Student: How does a nanobody grip a site made of a greasy helix and an exposed strand, with acidic side chains nearby? Our target is a DUF302 domain-containing protein from Caldilineaceae.

Target: MDVASFIEETLLGLAGIPQIVDSMVNVEGPVADGFGFVDDALYLRFYFNERTGTTAFALIQSDERVWGIDCDNRRGWHLHPVDAAQRHEPSDPKTIGEIMGLIAAALEAIVSSAS

Starting nanobody: QVQLQESGGGLVQAGGSLRLSCAASGQTSSIYFMGWFRQAPGKEREFVALISWSSGSTYYADSVQGRFTISRDNAETTVYLQMNSLKPEDTAVYYCAAKVLTGSGVLRLKTYWGQGTQVTVSS

Modelled complex:
Amino acid sequence: MDVASFIEETLLGLAGIPQIVDSMVNVEGPVADGFGFVDDALYLRFYFNERTGTTAFALIQSDERVWGIDCDNRRGWHLHPVDAAQRHEPSDPKTIGEIMGLIAAALEAIVSSAS
Amino acid sequence: QVQLQESGGGLVQAGGSLRLSCAASGQTSSIYFMGWFRQAPGKEREFVALISWSSGSTYYADSVQGRFTISRDNAETTVYLQMNSLKPEDTAVYYCAAKVLTGSGVLRLKTYWGQGTQVTVSS
Repeated sequence: MDVASFIEETLLGLAGIPQIVDSMVNVEGPVADGFGFVDDALYLRFYFNERTGTTAFALIQSDERVWGIDCDNRRGWHLHPVDAAQRHEPSDPKTIGEIMGLIAAALEAIVSSAS
Repeated sequence: QVQLQESGGGLVQAGGSLRLSCAASGQTSSIYFMGWFRQAPGKEREFVALISWSSGSTYYADSVQGRFTISRDNAETTVYLQMNSLKPEDTAVYYCAAKVLTGSGVLRLKTYWGQGTQVTVSS
């Protein structure tokens, strides 16, 4: 996957998540990184490097990661579940579309528990 | 700034069809995606369909795949939703949305919403 494909698939997936009201991506060479904003305290952070395949998505609430999924050369794909965000659970490889589904589910869980 | 106006909502029998329209006006040259969301009473707003303005590619929620078709007008900034085989669970307020590119150097997409149009599917 190249940076252009990552950006298109990610922006499309975020556009389909109604809680995400604003998004932005910066591109520097092989790297894309950006944000999907829910509100002042809750946002998605994402990163992709096409040279290494490093991929990360994290939901941040009040400056703490409350959910994440990422892949790196050392550990492969792994998940930080909403109820145990500091754990590293092995995961199968995910497409961007599958990751967007996981983000939507995690946001629903976080918003419901915040009431 | 972009203004969105929906039309075409109404009451229809289960199994029937309805066509929604959404016309965009204002600063429409930077529209990146347009599409539809819906909100049933007591539920959160949910995704229905999106179309990419540059590629024309279409994307659907699983619950409407094969029944709904999103399309656009080549000459106007208008998006359509053809809704076929309607079910009572499709009853909702349908909102048009536009994702608009609002910057240079950094891809930033801001969302604009329409006021909504009611669709009611009777059994």

Tutor: It has to cover nonpolar surface while satisfying the backbone groups and charges it buries. Every structure and outcome here is computed, with no assay behind it. Numbering is sequential along each chain, not an antibody scheme.

At the start, the binder's CDR3 pairs with the target strand from V21 to V25. Its F33, L50 and Y59 lie against the target helix around L11, L12 and A15, and its Y32 hydrogen-bonds to target E8. Each variant is compared with the baseline, the best design so far.

Student: What happens with K99N and L107P in CDR3?

Tutor: The variant comes out far behind in the prediction, with no reliable pose. In the baseline, K99 touches target A15 and hydrogen-bonds to the I20 backbone, while L107 pairs with target V25. Proline lacks the amide hydrogen for strand pairing, and asparagine has less reach than lysine, so either could be responsible.

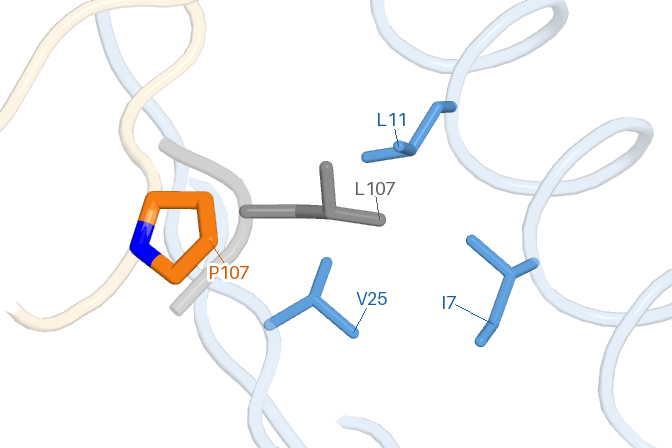
L107P near target I7, L11 and V25, with the old side chain gray, the new orange and target residues blue. In every panel, a dashed line is a polar contact in that particular model; the discussion ignores those that don't recur across predictions.

Student: And V106P with L107I?

Tutor: Predicted affinity increases greatly, and this becomes the baseline. V106 only grazes the strand, whereas P106 rests on target M24 and N26. I107 keeps the backbone bond and packing with V25, and binder Y32 and L50 gain contact with target L11 and L12. Proline may stiffen the loop while isoleucine favors a strand shape, but their contributions are not separated.

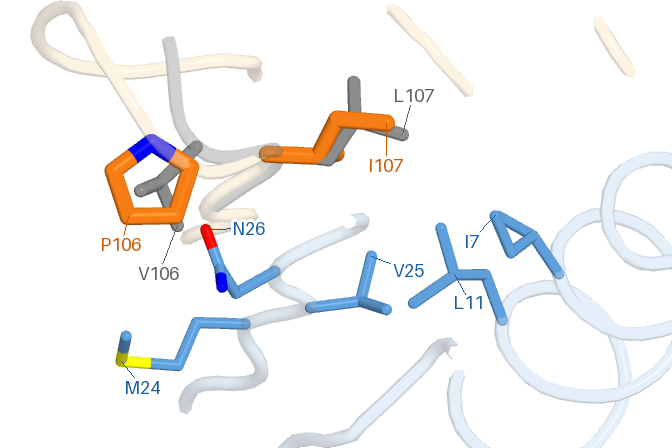
V106P and L107I near target L11, M24, V25 and N26.

Student: What about F33M with L109A?

Tutor: The predicted effect is strongly negative, and no dependable pose emerges. F33 in CDR1 covers target L11, L12 and A15, while L109 in CDR3 touches L11 and pairs with S23. Replacing both a ring and a leucine probably removes too much nonpolar cover from the helix.

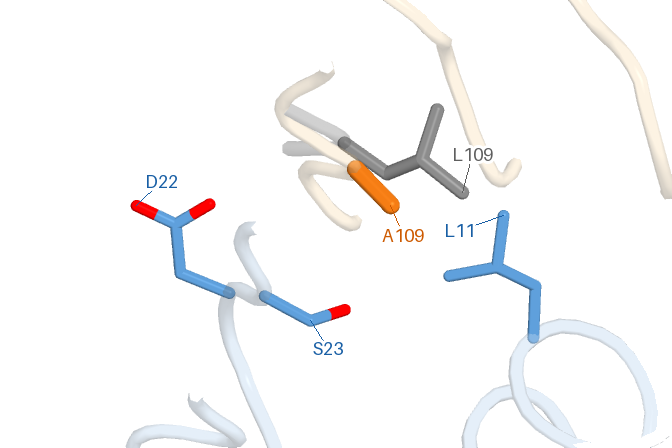
L109A near target L11, D22 and S23.

Student: How do S57I and Y59M fare in CDR2?

Tutor: The prediction is essentially unchanged, so the baseline stays. Position 57 trades a glancing contact with target E8 for one with L12, and methionine lies on L12 as tyrosine does. A ring seems optional at 59.

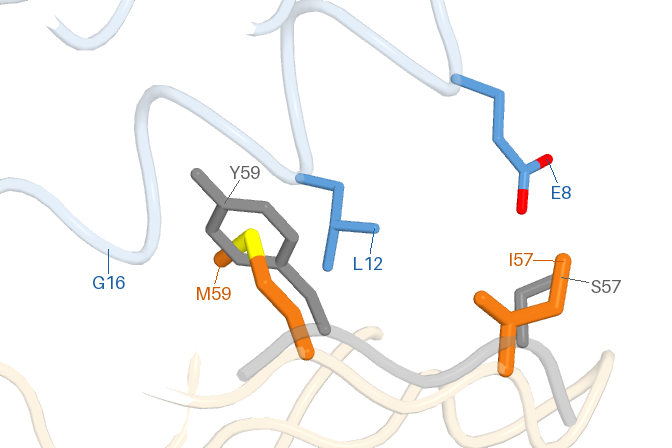
S57I and Y59M near target E8, L12 and G16.

Student: What does Y32H do in CDR1?

Tutor: The modelled interaction gets much weaker. Histidine forms a hydrogen bond to target E8 but gives up tyrosine's packing on L11. An exposed polar bond, competing with water, may be poor payment for that cover.

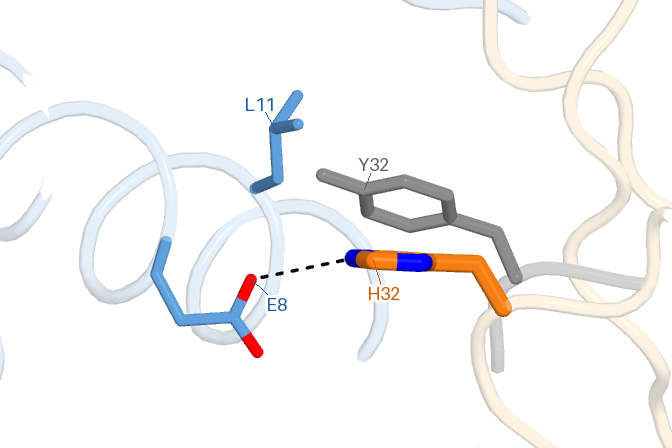
Y32H near target E8 and L11.

Student: And T111A, late in CDR3?

Tutor: It comes out ahead in the prediction and is carried forward. Threonine hydrogen-bonds to the backbone of target V21; alanine pairs with it backbone to backbone and packs against it. Binder W113 also reaches target P18. The smaller side chain may let the strands settle closer.

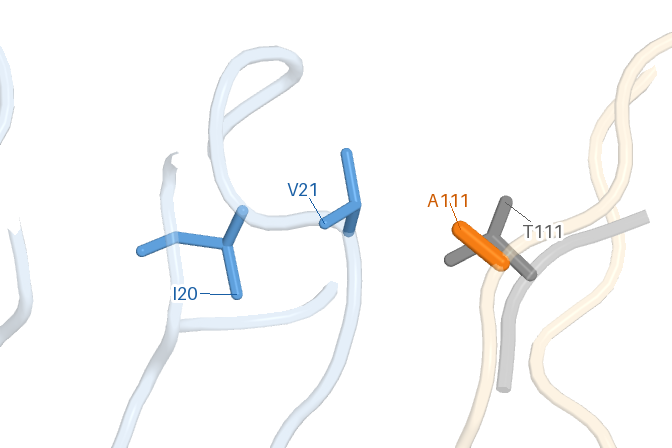
T111A near target I20 and V21.

Student: What follows from S52K with L109Y?

Tutor: The predicted effect is positive, and both mutations join the baseline. S52 in CDR2 has no stable contact, but K52 forms a salt bridge with target E8. Y109 keeps leucine's L11 contact and S23 pairing, adds packing on A15 and S23, and hydrogen-bonds to the L11 and A15 backbone. Binder I107 now touches L11, and K99 shifts its hydrogen bond from target I20 to A15. Either mutation could supply the gain.

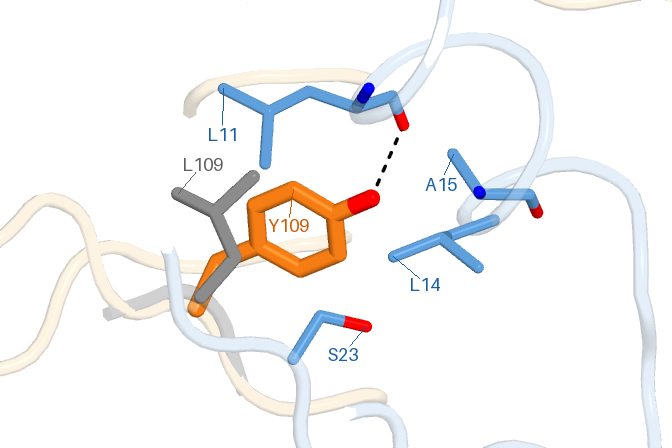
L109Y near target L11, L14, A15 and S23.

Student: How about Y32N?

Tutor: Predicted affinity decreases sharply, and the model cannot place the binder with confidence. Asparagine is probably too short and polar to replace the ring on target L11.

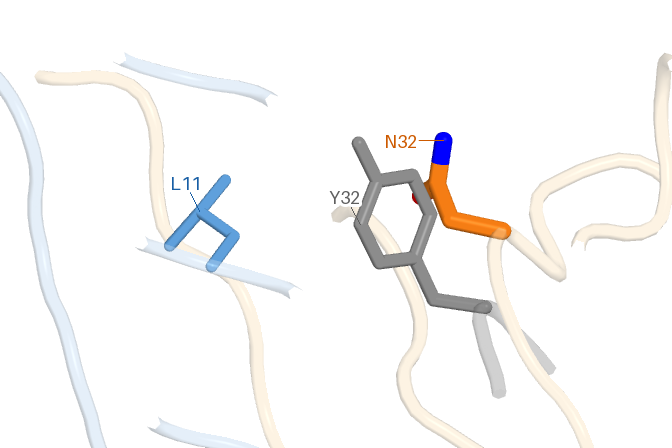
Y32N beside target L11.

Student: And Y32Q?

Tutor: It falls behind in the prediction. Glutamine keeps no lasting target contact, again suggesting that the ring on L11 matters. Binder K99 returns from target A15 to I20, P106 loses N26, and framework E44 loses a contact with target E108.

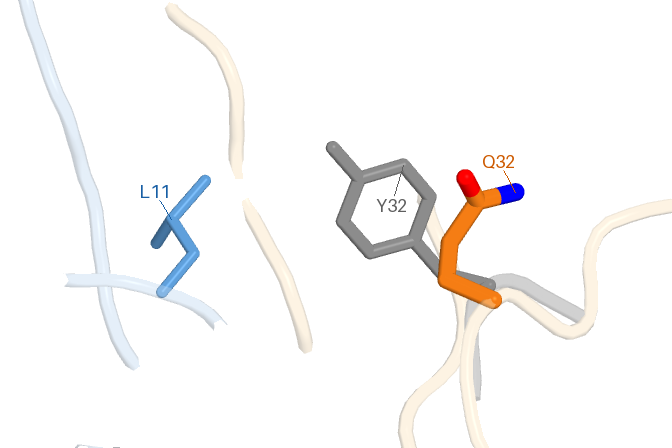
Y32Q beside target L11.

Student: What about K110R in CDR3?

Tutor: The predicted effect is neutral, and lysine stays. Both side chains lie against target D22, and arginine adds a salt bridge. Binder R108 already pairs with that charge, which may leave little to gain.

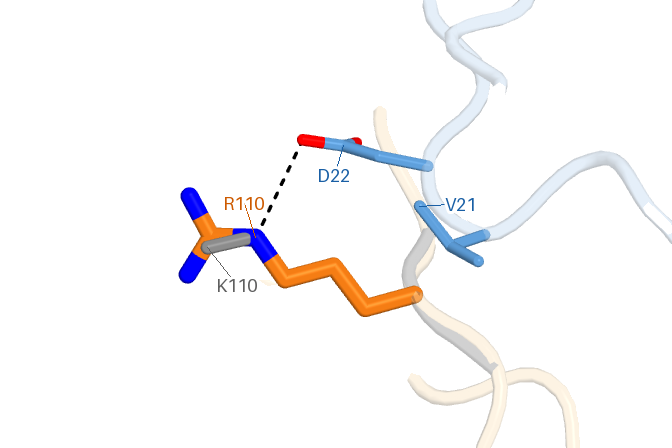
K110R near target V21 and D22.

Student: What does I107E do?

Tutor: The modelled interaction weakens greatly, leaving no trustworthy pose. Isoleucine touches target L11 while pairing with V25. Glutamate would put a charge in this greasy spot, probably at a high cost in lost hydration.

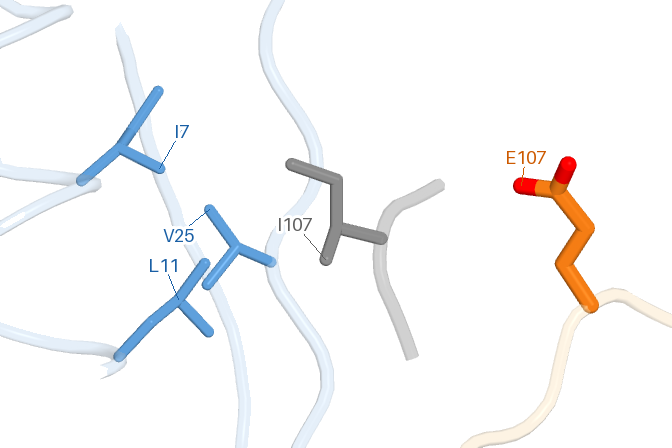
I107E, overlaid on the earlier design's pose, near target I7, L11 and V25.

Student: And Y32V with L50P?

Tutor: This pair lands far behind in the prediction, without a settled pose. Valine removes the ring that covers target L11. Proline replaces a leucine resting on target A15 and may distort the binder's own strand at CDR2. Either could account for it.

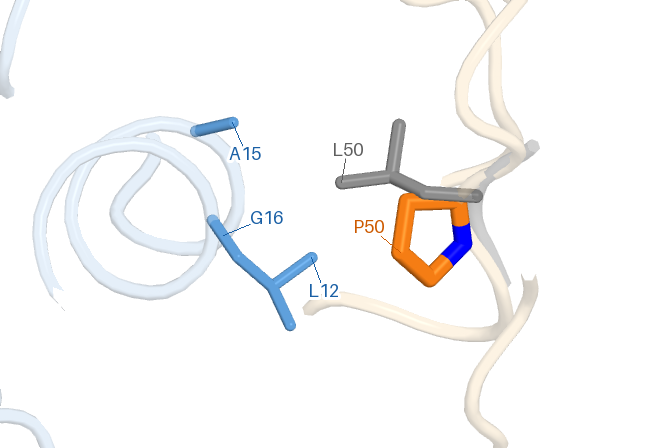
L50P, overlaid on the earlier design's pose, near target L12, A15 and G16.

Student: How do I107L and Y109F fare?

Tutor: Predicted affinity decreases. Both keep their strand pairing, but leucine loses target L11. Phenylalanine touches L11, L14 and A15 yet has no hydroxyl to bond with the helix backbone. Binder K99 also loses its bond to A15, and E44 its contact with target E108. Side-chain shape at 107 and the hydroxyl at 109 may both matter.

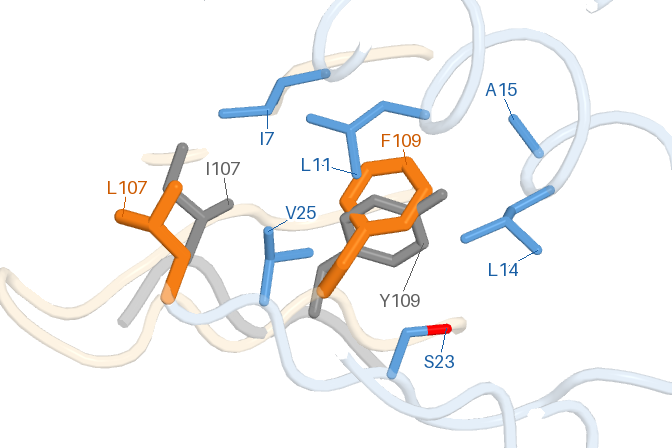
I107L and Y109F near target L11, L14, A15, S23 and V25.

Student: What about Y109R?

Tutor: The predicted effect is large and negative, with no convincing pose. Tyrosine fits between target L11, A15 and S23. Arginine can donate hydrogen bonds too, but its charge probably suits this largely nonpolar niche badly.

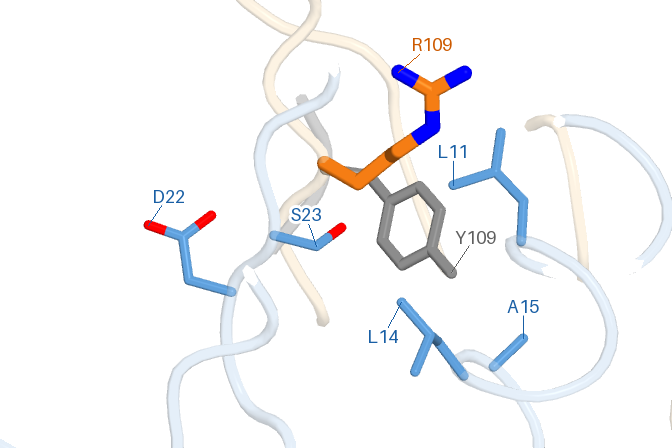
Y109R near target L11, L14, A15 and S23.

Student: And Y109I?

Tutor: The modelled interaction gets weaker. Isoleucine retains target L11 and the S23 pairing, but loses the packing on A15 and S23 and the hydrogen bonds to the helix. Binder P106 also loses N26, and I107 loses L11. This single mutation suggests that tyrosine offers more than greasiness.

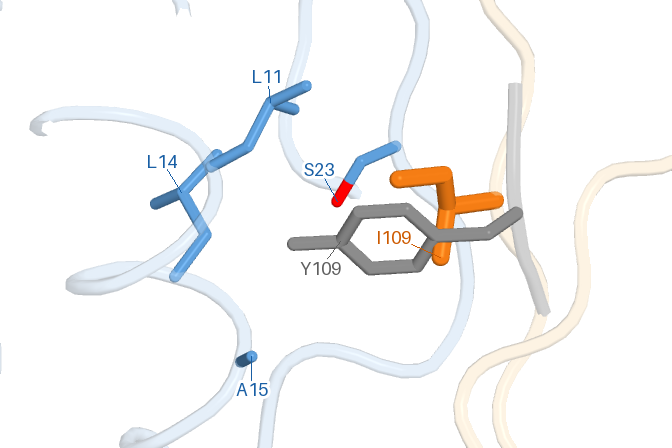
Y109I near target L11, L14, A15 and S23.

Student: What happens with I107W and K110R?

Tutor: Predicted affinity drops steeply. Tryptophan still pairs with target V25 but loses L11, while R110 forms its salt bridge with D22. Binder Y109 loses its hold on target A15, and K99 its hydrogen bond there. Since K110R alone is neutral, tryptophan's bulk is the likelier cause.

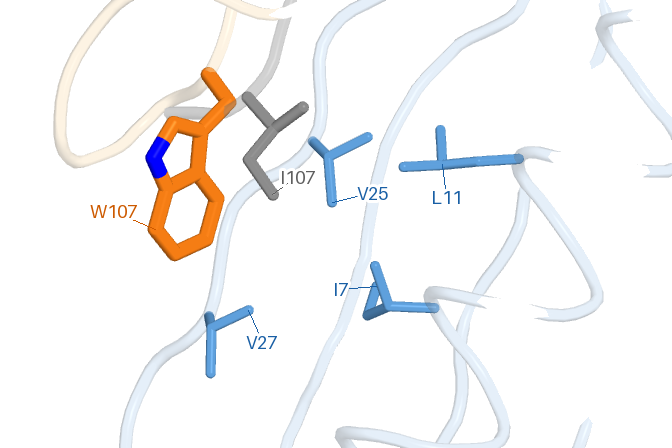
I107W near target I7, L11, V25 and V27.

Student: How about K99F with A111V?

Tutor: The variant trails far behind in the prediction, and its pose is uncertain. Phenylalanine cannot make lysine's hydrogen bond to the backbone of target A15, and valine may crowd V21, where alanine sits closely. The two effects cannot be told apart.

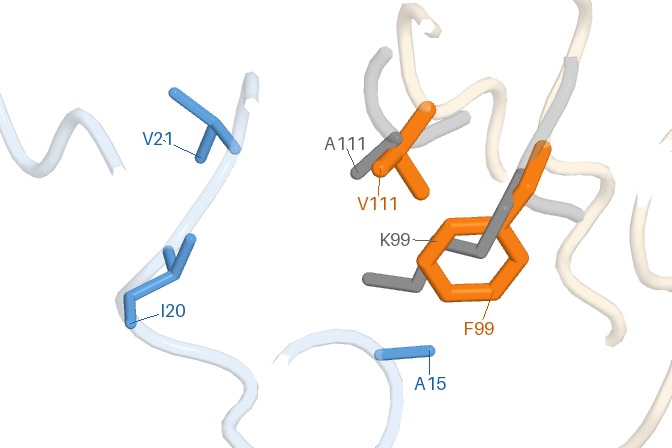
K99F and A111V near target A15, I20 and V21.

Student: And R108E in CDR3?

Tutor: The modelled interaction is far weaker, and no firm pose appears. Arginine forms a salt bridge with target D22 and lies along M24. Reversing the charge probably turns attraction into repulsion.

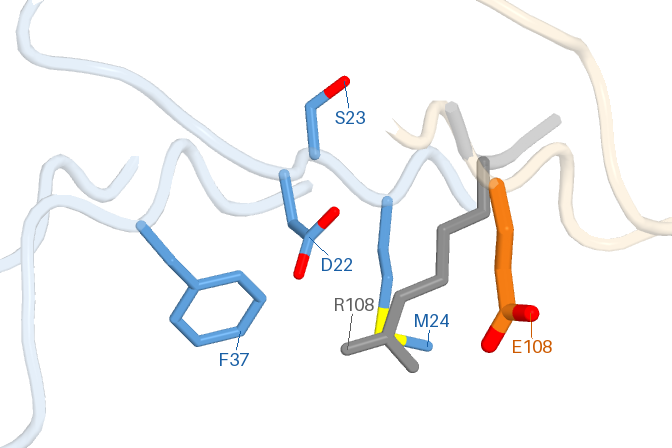
R108E near target D22, S23, M24 and F37.

Student: What does Y59R do?

Tutor: It comes out behind in the prediction. Arginine still touches target L12, but binder K52 loses its salt bridge to target E8. A second positive charge nearby may displace the lysine.

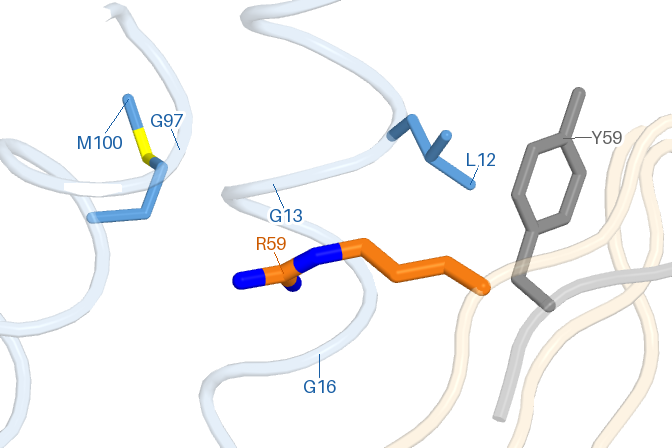
Y59R near target L12, G13 and G16.

Student: Which design is best overall?

Tutor: The one carrying S52K, V106P, L107I, L109Y and T111A. It comes out far ahead of the start in the prediction, with a confidently modelled interface.

Final nanobody: QVQLQESGGGLVQAGGSLRLSCAASGQTSSIYFMGWFRQAPGKEREFVALIKWSSGSTYYADSVQGRFTISRDNAETTVYLQMNSLKPEDTAVYYCAAKVLTGSGPIRYKAYWGQGTQVTVSS

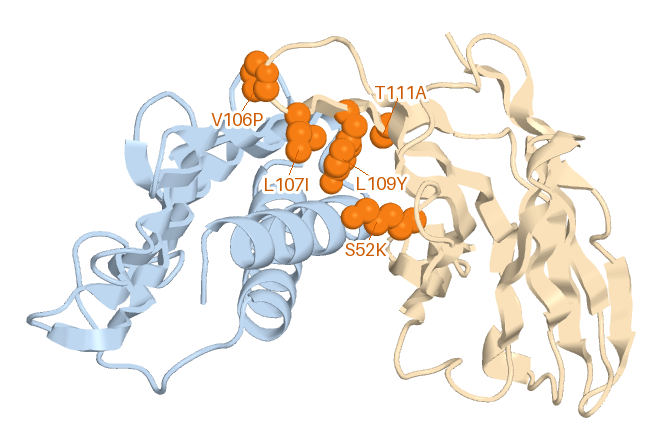
The final complex, with the target pale blue, the binder pale orange and side chains that differ from the start as orange spheres.

Student: So what does this target want from a binder?

Tutor: The predictions favor a CDR3 that pairs with the target strand through positions 107, 109 and 111 while also covering the helix. That means a compact, branched isoleucine at 107, a tyrosine at 109 offering both ring and hydroxyl, and a small alanine at 111. Proline at 106, introduced together with I107, rests on target M24 and N26.

On the helix, they favor keeping the binder's Y32 over target L11, with F33, L50 and K99 around A15, though those three change only in paired mutations. An uncharged side chain such as tyrosine or methionine suits 59. Positive charges fit where they meet acids: R108 at target D22, and probably K52 at E8.

They disfavor charges at 107 or 109, an acid at 108 and smaller polar residues at 32. Tryptophan at 107 and prolines at 107 or 50 also look risky, although each appears only alongside another mutation.